# Fitting a nanobody loop to a LuxR family regulator

A binder at this site must satisfy a mixed surface: greasy leucines, a valine and an isoleucine lie among hydroxyl groups, charged arginines and bare glycine backbone. The target is a LuxR family transcriptional regulator from Actinomycetes, and the binder is a nanobody. All structures here are computer models, and the effects on binding are predicted from them, not measured.

Target sequence: MTTPPTAPLLSRQDLTLLSLIAGGLQLDVVARRLGVSERTLRRRVRRVCDRIGVIAPIEAVVWAVRRGLI

Starting nanobody: QVQLVETGGGLVQAGGSLRLSCAASGRTFSKYNMAWFRQAPGTEREFVALILSDGSTYYADSVKGRFVISRDNDKNMAYLQMNSLKSEDTAIYYCGAVRYLVRDYYDDEEVYAYWGQGTQVTVSS

Predicted complex (target, then binder):
């Protein structure tokens, strides 16, 4: 039995994080943009990678690009 | 890094026209997606128009048919031609840019990486 459209695997905030990193913004700039510490940002990146089953942040960027999400 | 500077704002009578320009620094302007947002006092920035690196355009319903976004990659410029201006168009207009656009949220200011300082547009009745 299917439910209403399933929530996206990555949130808007997750995709924005990947987008900014892929575009070359420094991590401290990204963290400041999101209102978090750089340590918190690195944890979010790790969580994104874990959620989609990849190890390195570049793999997450590729994953999102291939799906047309970014 | 990309730096953006908006020009062309000013005072204009209702029904009039105005053209805004966004000058971008950097070698790779042609790879960037460019957008205009606007902000009236006491509100959040509101999406106005988007032009993708491939030239495709998108508009907020409130400006569709009146505003035209364009770009000139040779000059590192984006433009917003505003026609049939109304008092509700009064705002500070901001140029934004991002290389990898979060496709489903293009109207959300959070998905843009770089911003200019804005240019004031005031439409008098």
């Amino acid at each position: 039995m299917t439910t209403p459209p399933t929530a996206p695997l990555l949130s808007r905030q997750d995709l924005t994080l990947l987008s900014l990193i892929a575009g070359g913004l420094q991590l401290d700039v990204v963290a400041r943009r999101l209102g978090v510490s750089e340590r918190t940002l690195r944890r979010r990146v790790r969580r994104v990678c874990d959620r989609i089953g990849v190890i390195a942040p570049i793999e997450a960027v590729v994953w999102a690009v291939r799906r047309g999400l970014i | 890094q990309v730096q953006l500077v908006e020009t062309g704002g000013g005072l204009v009578q209702a029904g009039g026209s105005l053209r805004l320009s966004c000058a971008a620094s950097g070698r790779t302007f042609s790879k960037y997606n460019m957008a205009w947002f606007r902000q009236a006092p006491g509100t959040e920035r509101e999406f106005v128009a988007l032009i993708l690196s491939d030239g495709s355009t998108y508009y907020a319903d409130s400006v569709k048919g009146r505003f035209v976004i364009s770009r000139d990659n040779d000059k590192n410029m984006a433009y917003l031609q505003m026609n049939s201006l109304k008092s509700e168009d009064t705002a500070i207009y901001y140029c934004g840019a991002v290389r990898y656009l979060v496709r489903d949220y293009y109207d959300d200011e959070e998905v843009y990486a770089y911003w200019g300082q804005g240019t004031q547009v005031t439409v008098s009745s």

Numbering is sequential along each chain, with no antibody scheme. The target ends at residue 70, and every binder residue discussed, from 98 to 114, lies in the CDR3 loop. The starting nanobody is the first lead.

## Round 1: V111T

Problem: Is predicted binding to the target enhanced by V111T?

Solution: No, it is greatly diminished, and the starting design stays. Binder Val111 only grazes target Thr16 and Ser19. Threonine is similar in size but adds a hydroxyl, and the variant cannot be placed reliably on the target. Such faint contacts do not explain so large a loss.

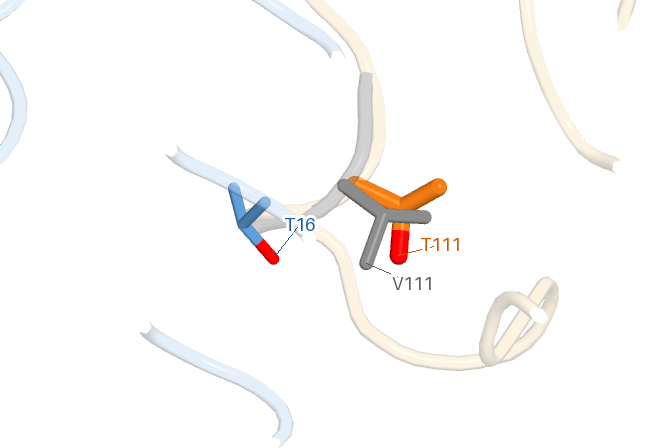
V111T laid onto the earlier design's pose, with the old side chain gray, the new one orange and target Thr16 blue. Dashes in these pictures mark polar contacts in a single prediction; some don't hold up in repeat predictions, and the text doesn't count them.

## Round 2: V98N+Y100F

Problem: What does V98N+Y100F do to the binder's predicted affinity?

Solution: It raises it, and both substitutions carry forward. Binder Val98 hardly reaches target Ser19, whereas Asn98 hydrogen-bonds to its backbone. Binder Tyr100 makes a backbone hydrogen bond to Ser19 and lies against Ser19, Ala22, Gly23 and Ile70. Phe100 instead meets Ala22, Val65 and Ile70, a nonpolar patch that plausibly suits a ring with no hydroxyl. Binder Tyr114 also gains packing and a hydrogen bond at target Gly23. Neither substitution can be credited alone.

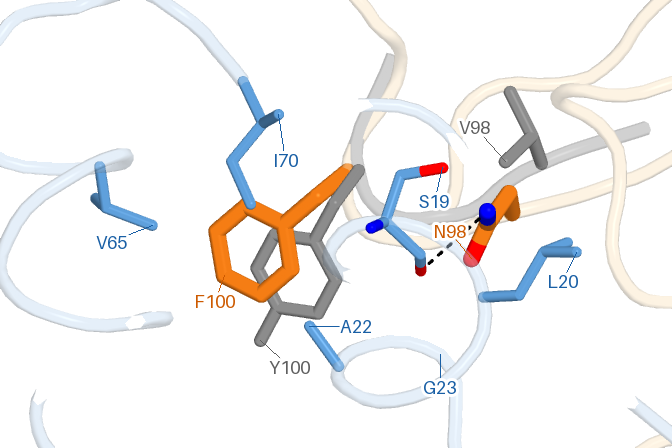
V98N+Y100F among target Ser19, Ala22, Gly23, Val65 and Ile70.

## Round 3: R99F+V111T

Problem: What does R99F+V111T do to binding?

Solution: It strengthens predicted binding, and the pair joins the current lead. Binder Arg99 has no stable partner, while Phe99 rests on target Gly23, whose lack of a side chain may let a ring approach closely. Binder Thr111 replaces valine's glancing contacts with a hydrogen bond to target Ser19. V111T is very costly in round 1, so its effect appears to depend on the surrounding loop.

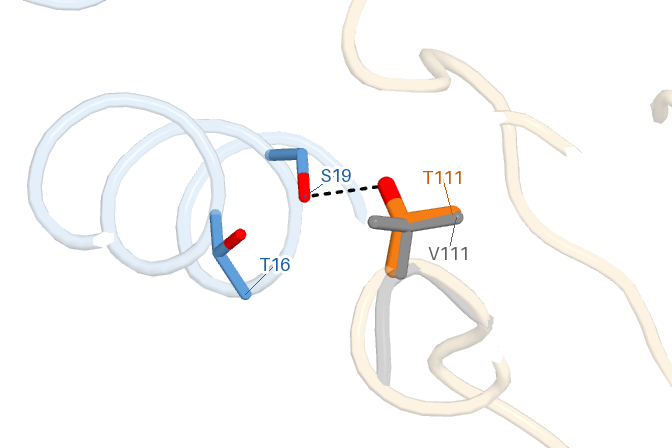
V111T beside target Thr16 and Ser19.

## Round 4: N98K+Y114K

Problem: Does N98K+Y114K leave the nanobody binding better or worse than the current lead?

Solution: Far worse, by prediction. Binder Asn98 and Tyr114 hydrogen-bond to the target backbone at Ser19 and Gly23, respectively, and the ring covers Gly23 and Leu25. With two lysines, no convincing complex emerges. Long, charged chains probably substitute poorly for a compact amide and a flat ring.

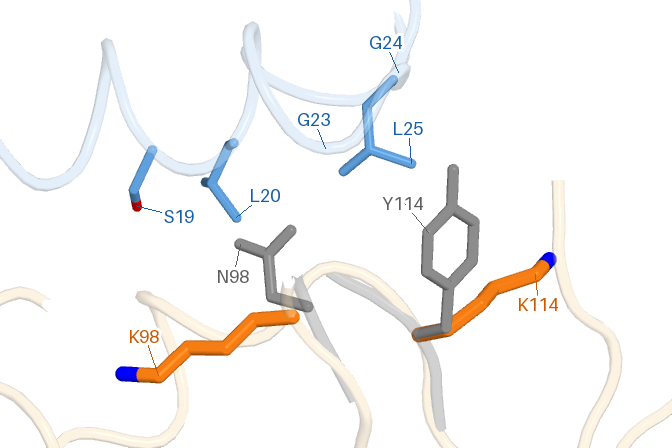
N98K+Y114K superimposed on the earlier pose, near target Ser19, Gly23 and Leu25.

## Round 5: F100L

Problem: Evaluate F100L against the current lead.

Solution: It probably underperforms, so Phe100 stays. Binder Leu100 still touches target Ala22 and Ile70 but loses the ring's contact with Val65. Both side chains are hydrophobic, which suggests that this patch also rewards reach and shape.

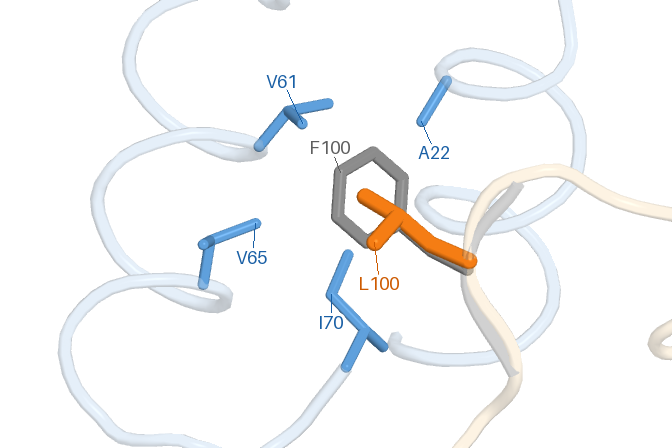
F100L with target Ala22, Val61, Val65 and Ile70.

## Round 6: F99R+F100Y

Problem: Does the F99R+F100Y variant enhance binding?

Solution: No, predicted binding is sharply diminished. Binder Phe99 covers target Gly23, and Phe100 sits against Ala22, Val65 and Ile70. Restoring both starting residues leaves the binding arrangement uncertain. Adding a charge and a hydroxyl may spoil this nonpolar stretch, though their effects cannot be separated.

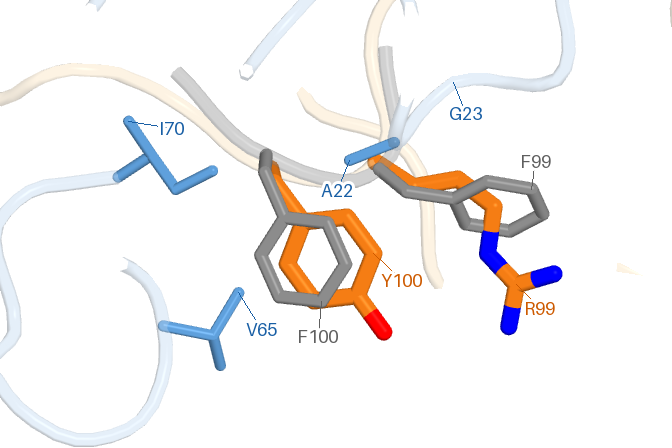
F99R+F100Y near target Ala22, Gly23, Val65 and Ile70.

## Round 7: R103L

Problem: What does R103L do to affinity for the target?

Solution: It lowers predicted affinity greatly. Binder Arg103 lies along target Gly68 and Leu69, and its backbone hydrogen-bonds to that of Leu69. Leucine could in principle keep that bond, yet the variant finds no dependable fit. Arginine's length or charge may therefore help position this part of the loop.

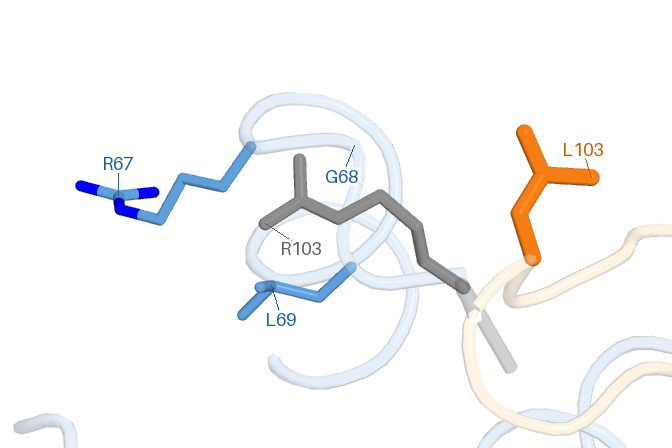
R103L overlaid on the earlier pose, beside target Arg67, Gly68 and Leu69.

## Round 8: F100Y+Y105E

Problem: How does binding respond to F100Y+Y105E?

Solution: It is predicted to weaken severely. In the current lead, Phe100 occupies the target's nonpolar patch and Tyr105 leans on target Arg12. Glutamate might pair with that arginine, but the variant yields no trustworthy structure to support the idea. The lost ring at 105, the added hydroxyl at 100 or both could be responsible.

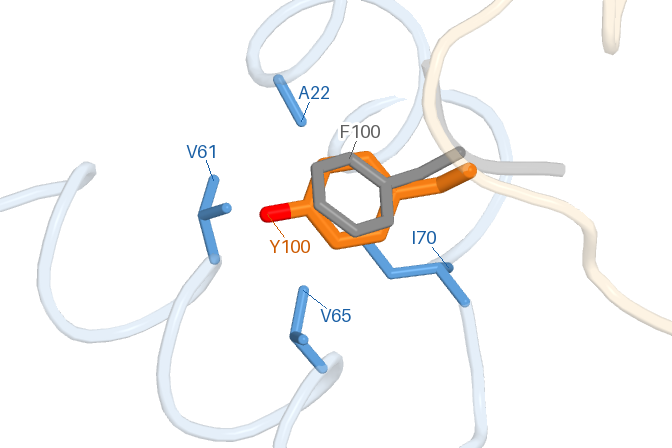
F100Y placed on the earlier pose, with target Ala22, Val61, Val65 and Ile70.

## Round 9: L101F+A113G

Problem: Say whether L101F+A113G binds better or worse than the current lead.

Solution: Much worse, according to the prediction. Binder Leu101 brushes target Leu69 and Ile70, while Ala113 touches Leu25 and makes a backbone hydrogen bond to Arg33. The variant's placement is unresolved. Phenylalanine may crowd its neighbours, and glycine removes a methyl group and may loosen the loop.

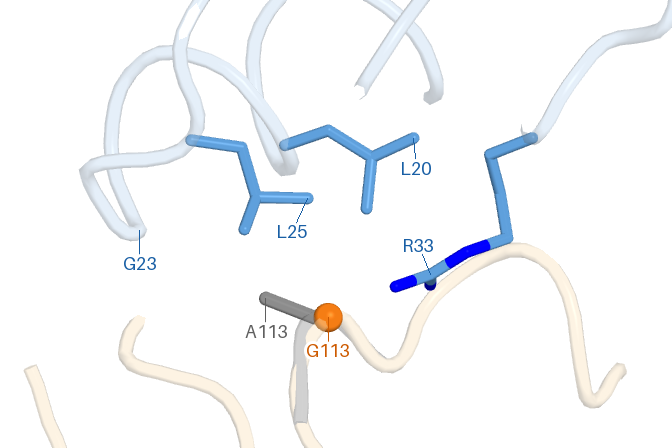
A113G mapped onto the earlier pose, near target Leu20, Gly23, Leu25 and Arg33.

## Round 10: V102Q+R103N

Problem: Assess how V102Q+R103N compares with the current lead.

Solution: It probably underperforms by a wide margin. Binder Val102 nestles against target Leu15 and Thr16, and Arg103 against Gly68 and Leu69. With polar amides at both positions, the model settles on no credible complex. Replacing Arg103 alone is already damaging in round 7, so this says little about Val102 itself.

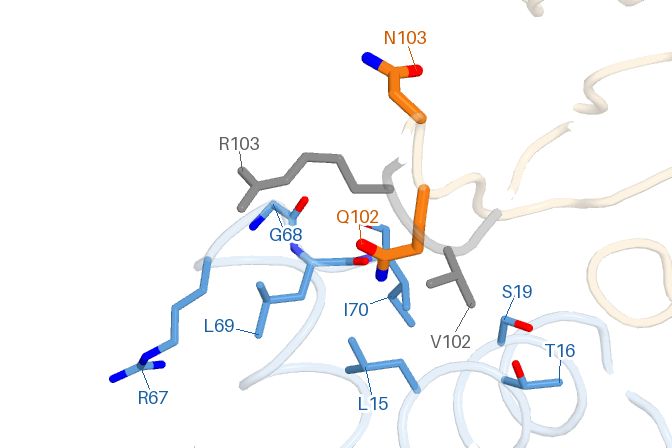
V102Q+R103N laid over the earlier pose, with target Leu15, Thr16, Gly68 and Leu69.

## Round 11: N98T+F100Y

Problem: Is binding enhanced by N98T+F100Y?

Solution: No, computed binding is much diminished. Binder Thr98 only skims target Ser19, losing asparagine's hydrogen bond. Tyr100 keeps the phenylalanine's partners and adds Ser19 and Gly23, including a backbone hydrogen bond to Ser19. However, binder Phe99 leaves Gly23, Val102 leaves Thr16, and Thr111 trades its bond to Ser19 for packing against Thr16. One residue's gains can evidently accompany a poorer fit across the loop.

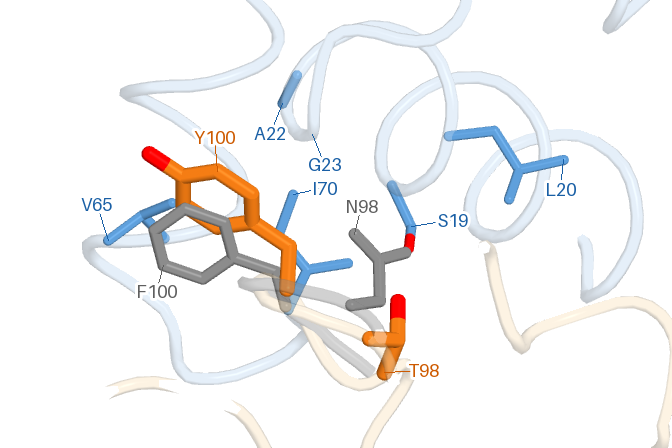
N98T+F100Y among target Ser19, Ala22, Gly23, Val65 and Ile70.

## Round 12: Y114K

Problem: What does Y114K do to the binder's affinity?

Solution: It lowers modelled affinity steeply. Binder Tyr114 covers target Gly23 and Leu25 and hydrogen-bonds to the Gly23 backbone, whereas Lys114 makes only marginal contact with either. This substitution is thus very costly even without N98K, its companion in round 4.

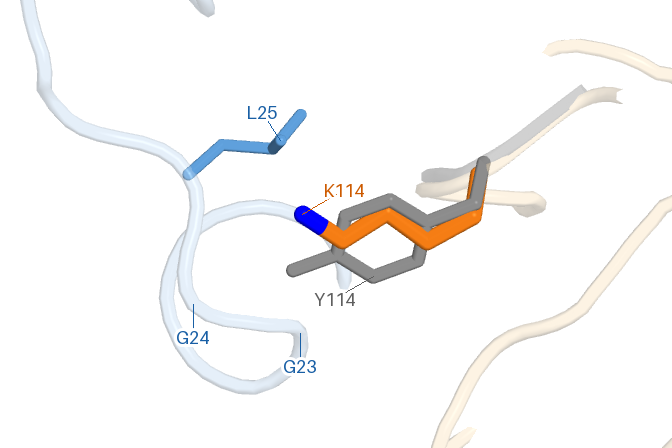
Y114K beside target Gly23, Gly24 and Leu25.

## Round 13: E110L

Problem: What does E110L do to binding?

Solution: It strengthens predicted binding, and Leu110 enters the current lead. Binder Glu110 scarcely meets target Thr16, Leu20 and Leu34, while Leu110 packs against Leu34. The likely benefit is a hydrophobic contact in place of a carboxylate, which is costly to draw out of water beside leucines.

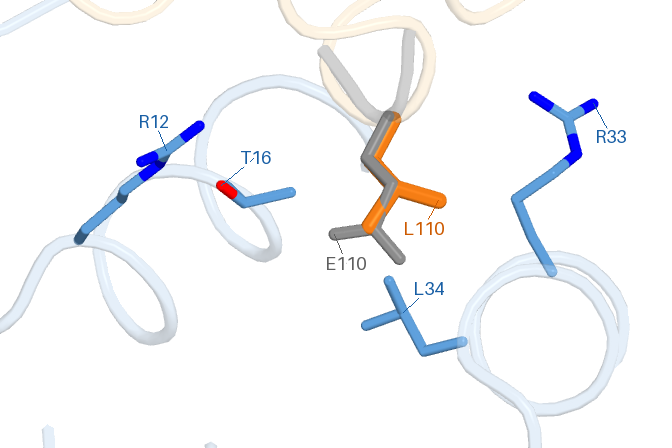
E110L with target Arg12, Thr16, Arg33 and Leu34.

## Round 14: N98G+A113S

Problem: Is binding better or worse with N98G+A113S than in the current lead?

Solution: It is predicted to be far worse. Binder Ser113 preserves alanine's contacts with target Leu25 and Arg33, but Gly98 loses the hydrogen bond to the Ser19 backbone. Binder Thr111 also loses its bond to Ser19, and Tyr114 its packing against Gly23. The pattern points toward the loss of Asn98, although neither substitution is tested alone.

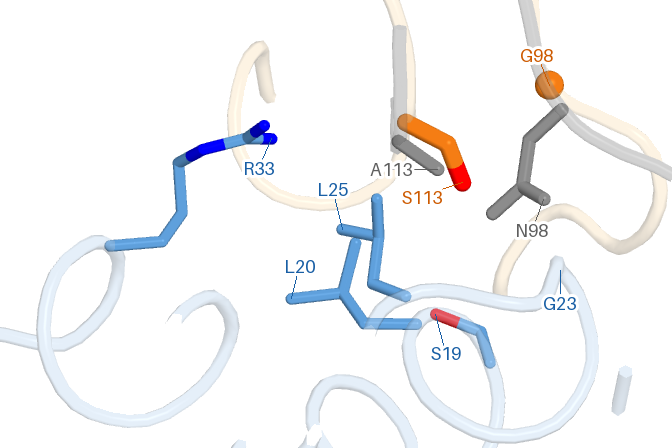
N98G+A113S near target Ser19, Gly23, Leu25 and Arg33.

## Round 15: Y114T

Problem: Evaluate the effect of Y114T relative to the current lead.

Solution: The variant probably falls far short. Binder Thr114 holds no lasting contact, giving up tyrosine's interactions with target Gly23 and Leu25. Binder Ala113 now touches Gly23, but Leu110 loses Leu34. Together with round 12, this suggests that neither a long chain nor a small hydroxyl-bearing one replaces the aromatic side chain.

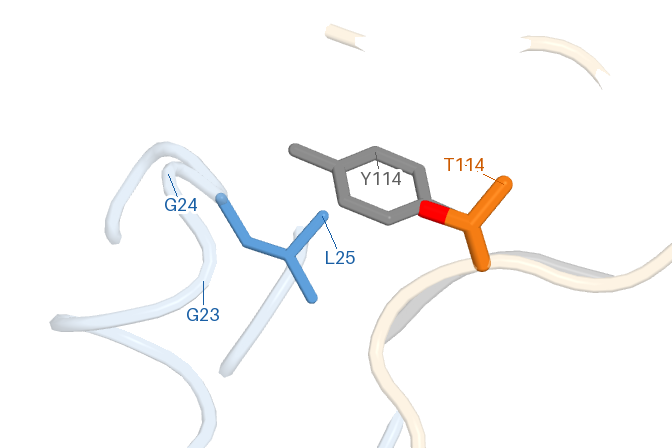
Y114T next to target Gly23, Gly24 and Leu25.

## Round 16: V102S+D108F

Problem: Is binding to the target enhanced by V102S+D108F?

Solution: No, it is expected to be greatly diminished, and the current lead stands. Serine shrinks the nonpolar surface that binder Val102 offers target Leu15 and Thr16, and phenylalanine cannot reproduce the salt bridge from binder Asp108 to target Arg12. No reliable bound structure results, and either loss could contribute.

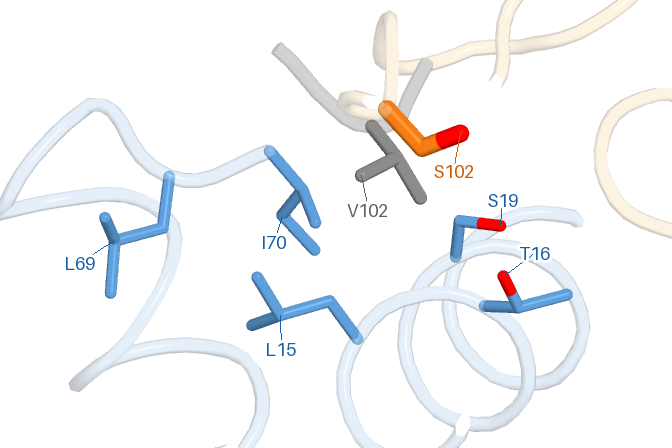
V102S set on the earlier pose, with target Leu15, Thr16 and Ser19.

## The resulting design: V98N+R99F+Y100F+E110L+V111T

The best design is the one from round 13. It has a confidently modelled interface and is predicted to bind far better than the start.

Final sequence: QVQLVETGGGLVQAGGSLRLSCAASGRTFSKYNMAWFRQAPGTEREFVALILSDGSTYYADSVKGRFVISRDNDKNMAYLQMNSLKSEDTAIYYCGANFFLVRDYYDDELTYAYWGQGTQVTVSS

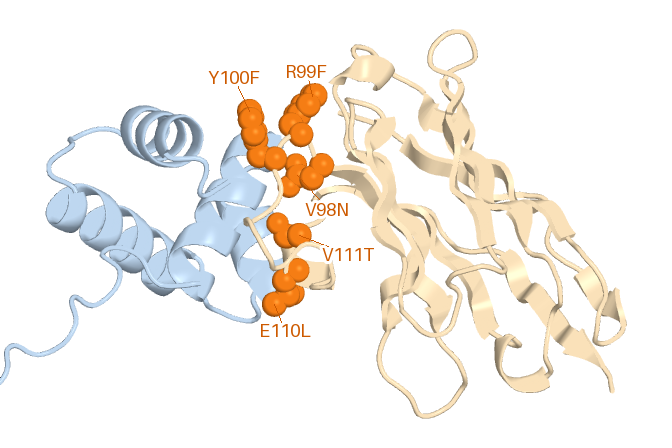
The whole final complex, with the target pale blue, the binder pale orange and the side chains that differ from the start as orange spheres.

## What this target wants from a binder

The predictions favor a CDR3 that pairs nonpolar packing with short polar side chains around target Ser19. Binder Phe100 spans target Ala22, Val65 and Ile70, Phe99 covers Gly23, and Leu110 meets Leu34. Binder Asn98 and Thr111 hydrogen-bond to Ser19, though threonine appears in an improved design only alongside the changes at 98 to 100. Tyr114 supplies both a ring and a hydrogen bond at the target loop from Gly23 to Leu25.

The models also favor keeping binder Arg103 along target Gly68 and Leu69. With less direct evidence, they support a small hydrophobic Val102 against Leu15 and Thr16, aromatic Tyr105 and acidic Asp108 at Arg12, and the backbone bonds from Tyr112 and Ala113 to Arg33.

They disfavor leucine at binder position 100 or 103, and lysine or threonine at 114. Every paired substitution that removes Asn98, restores Tyr100 or makes position 102 polar also fares poorly, so these are best avoided, although their individual costs remain unknown.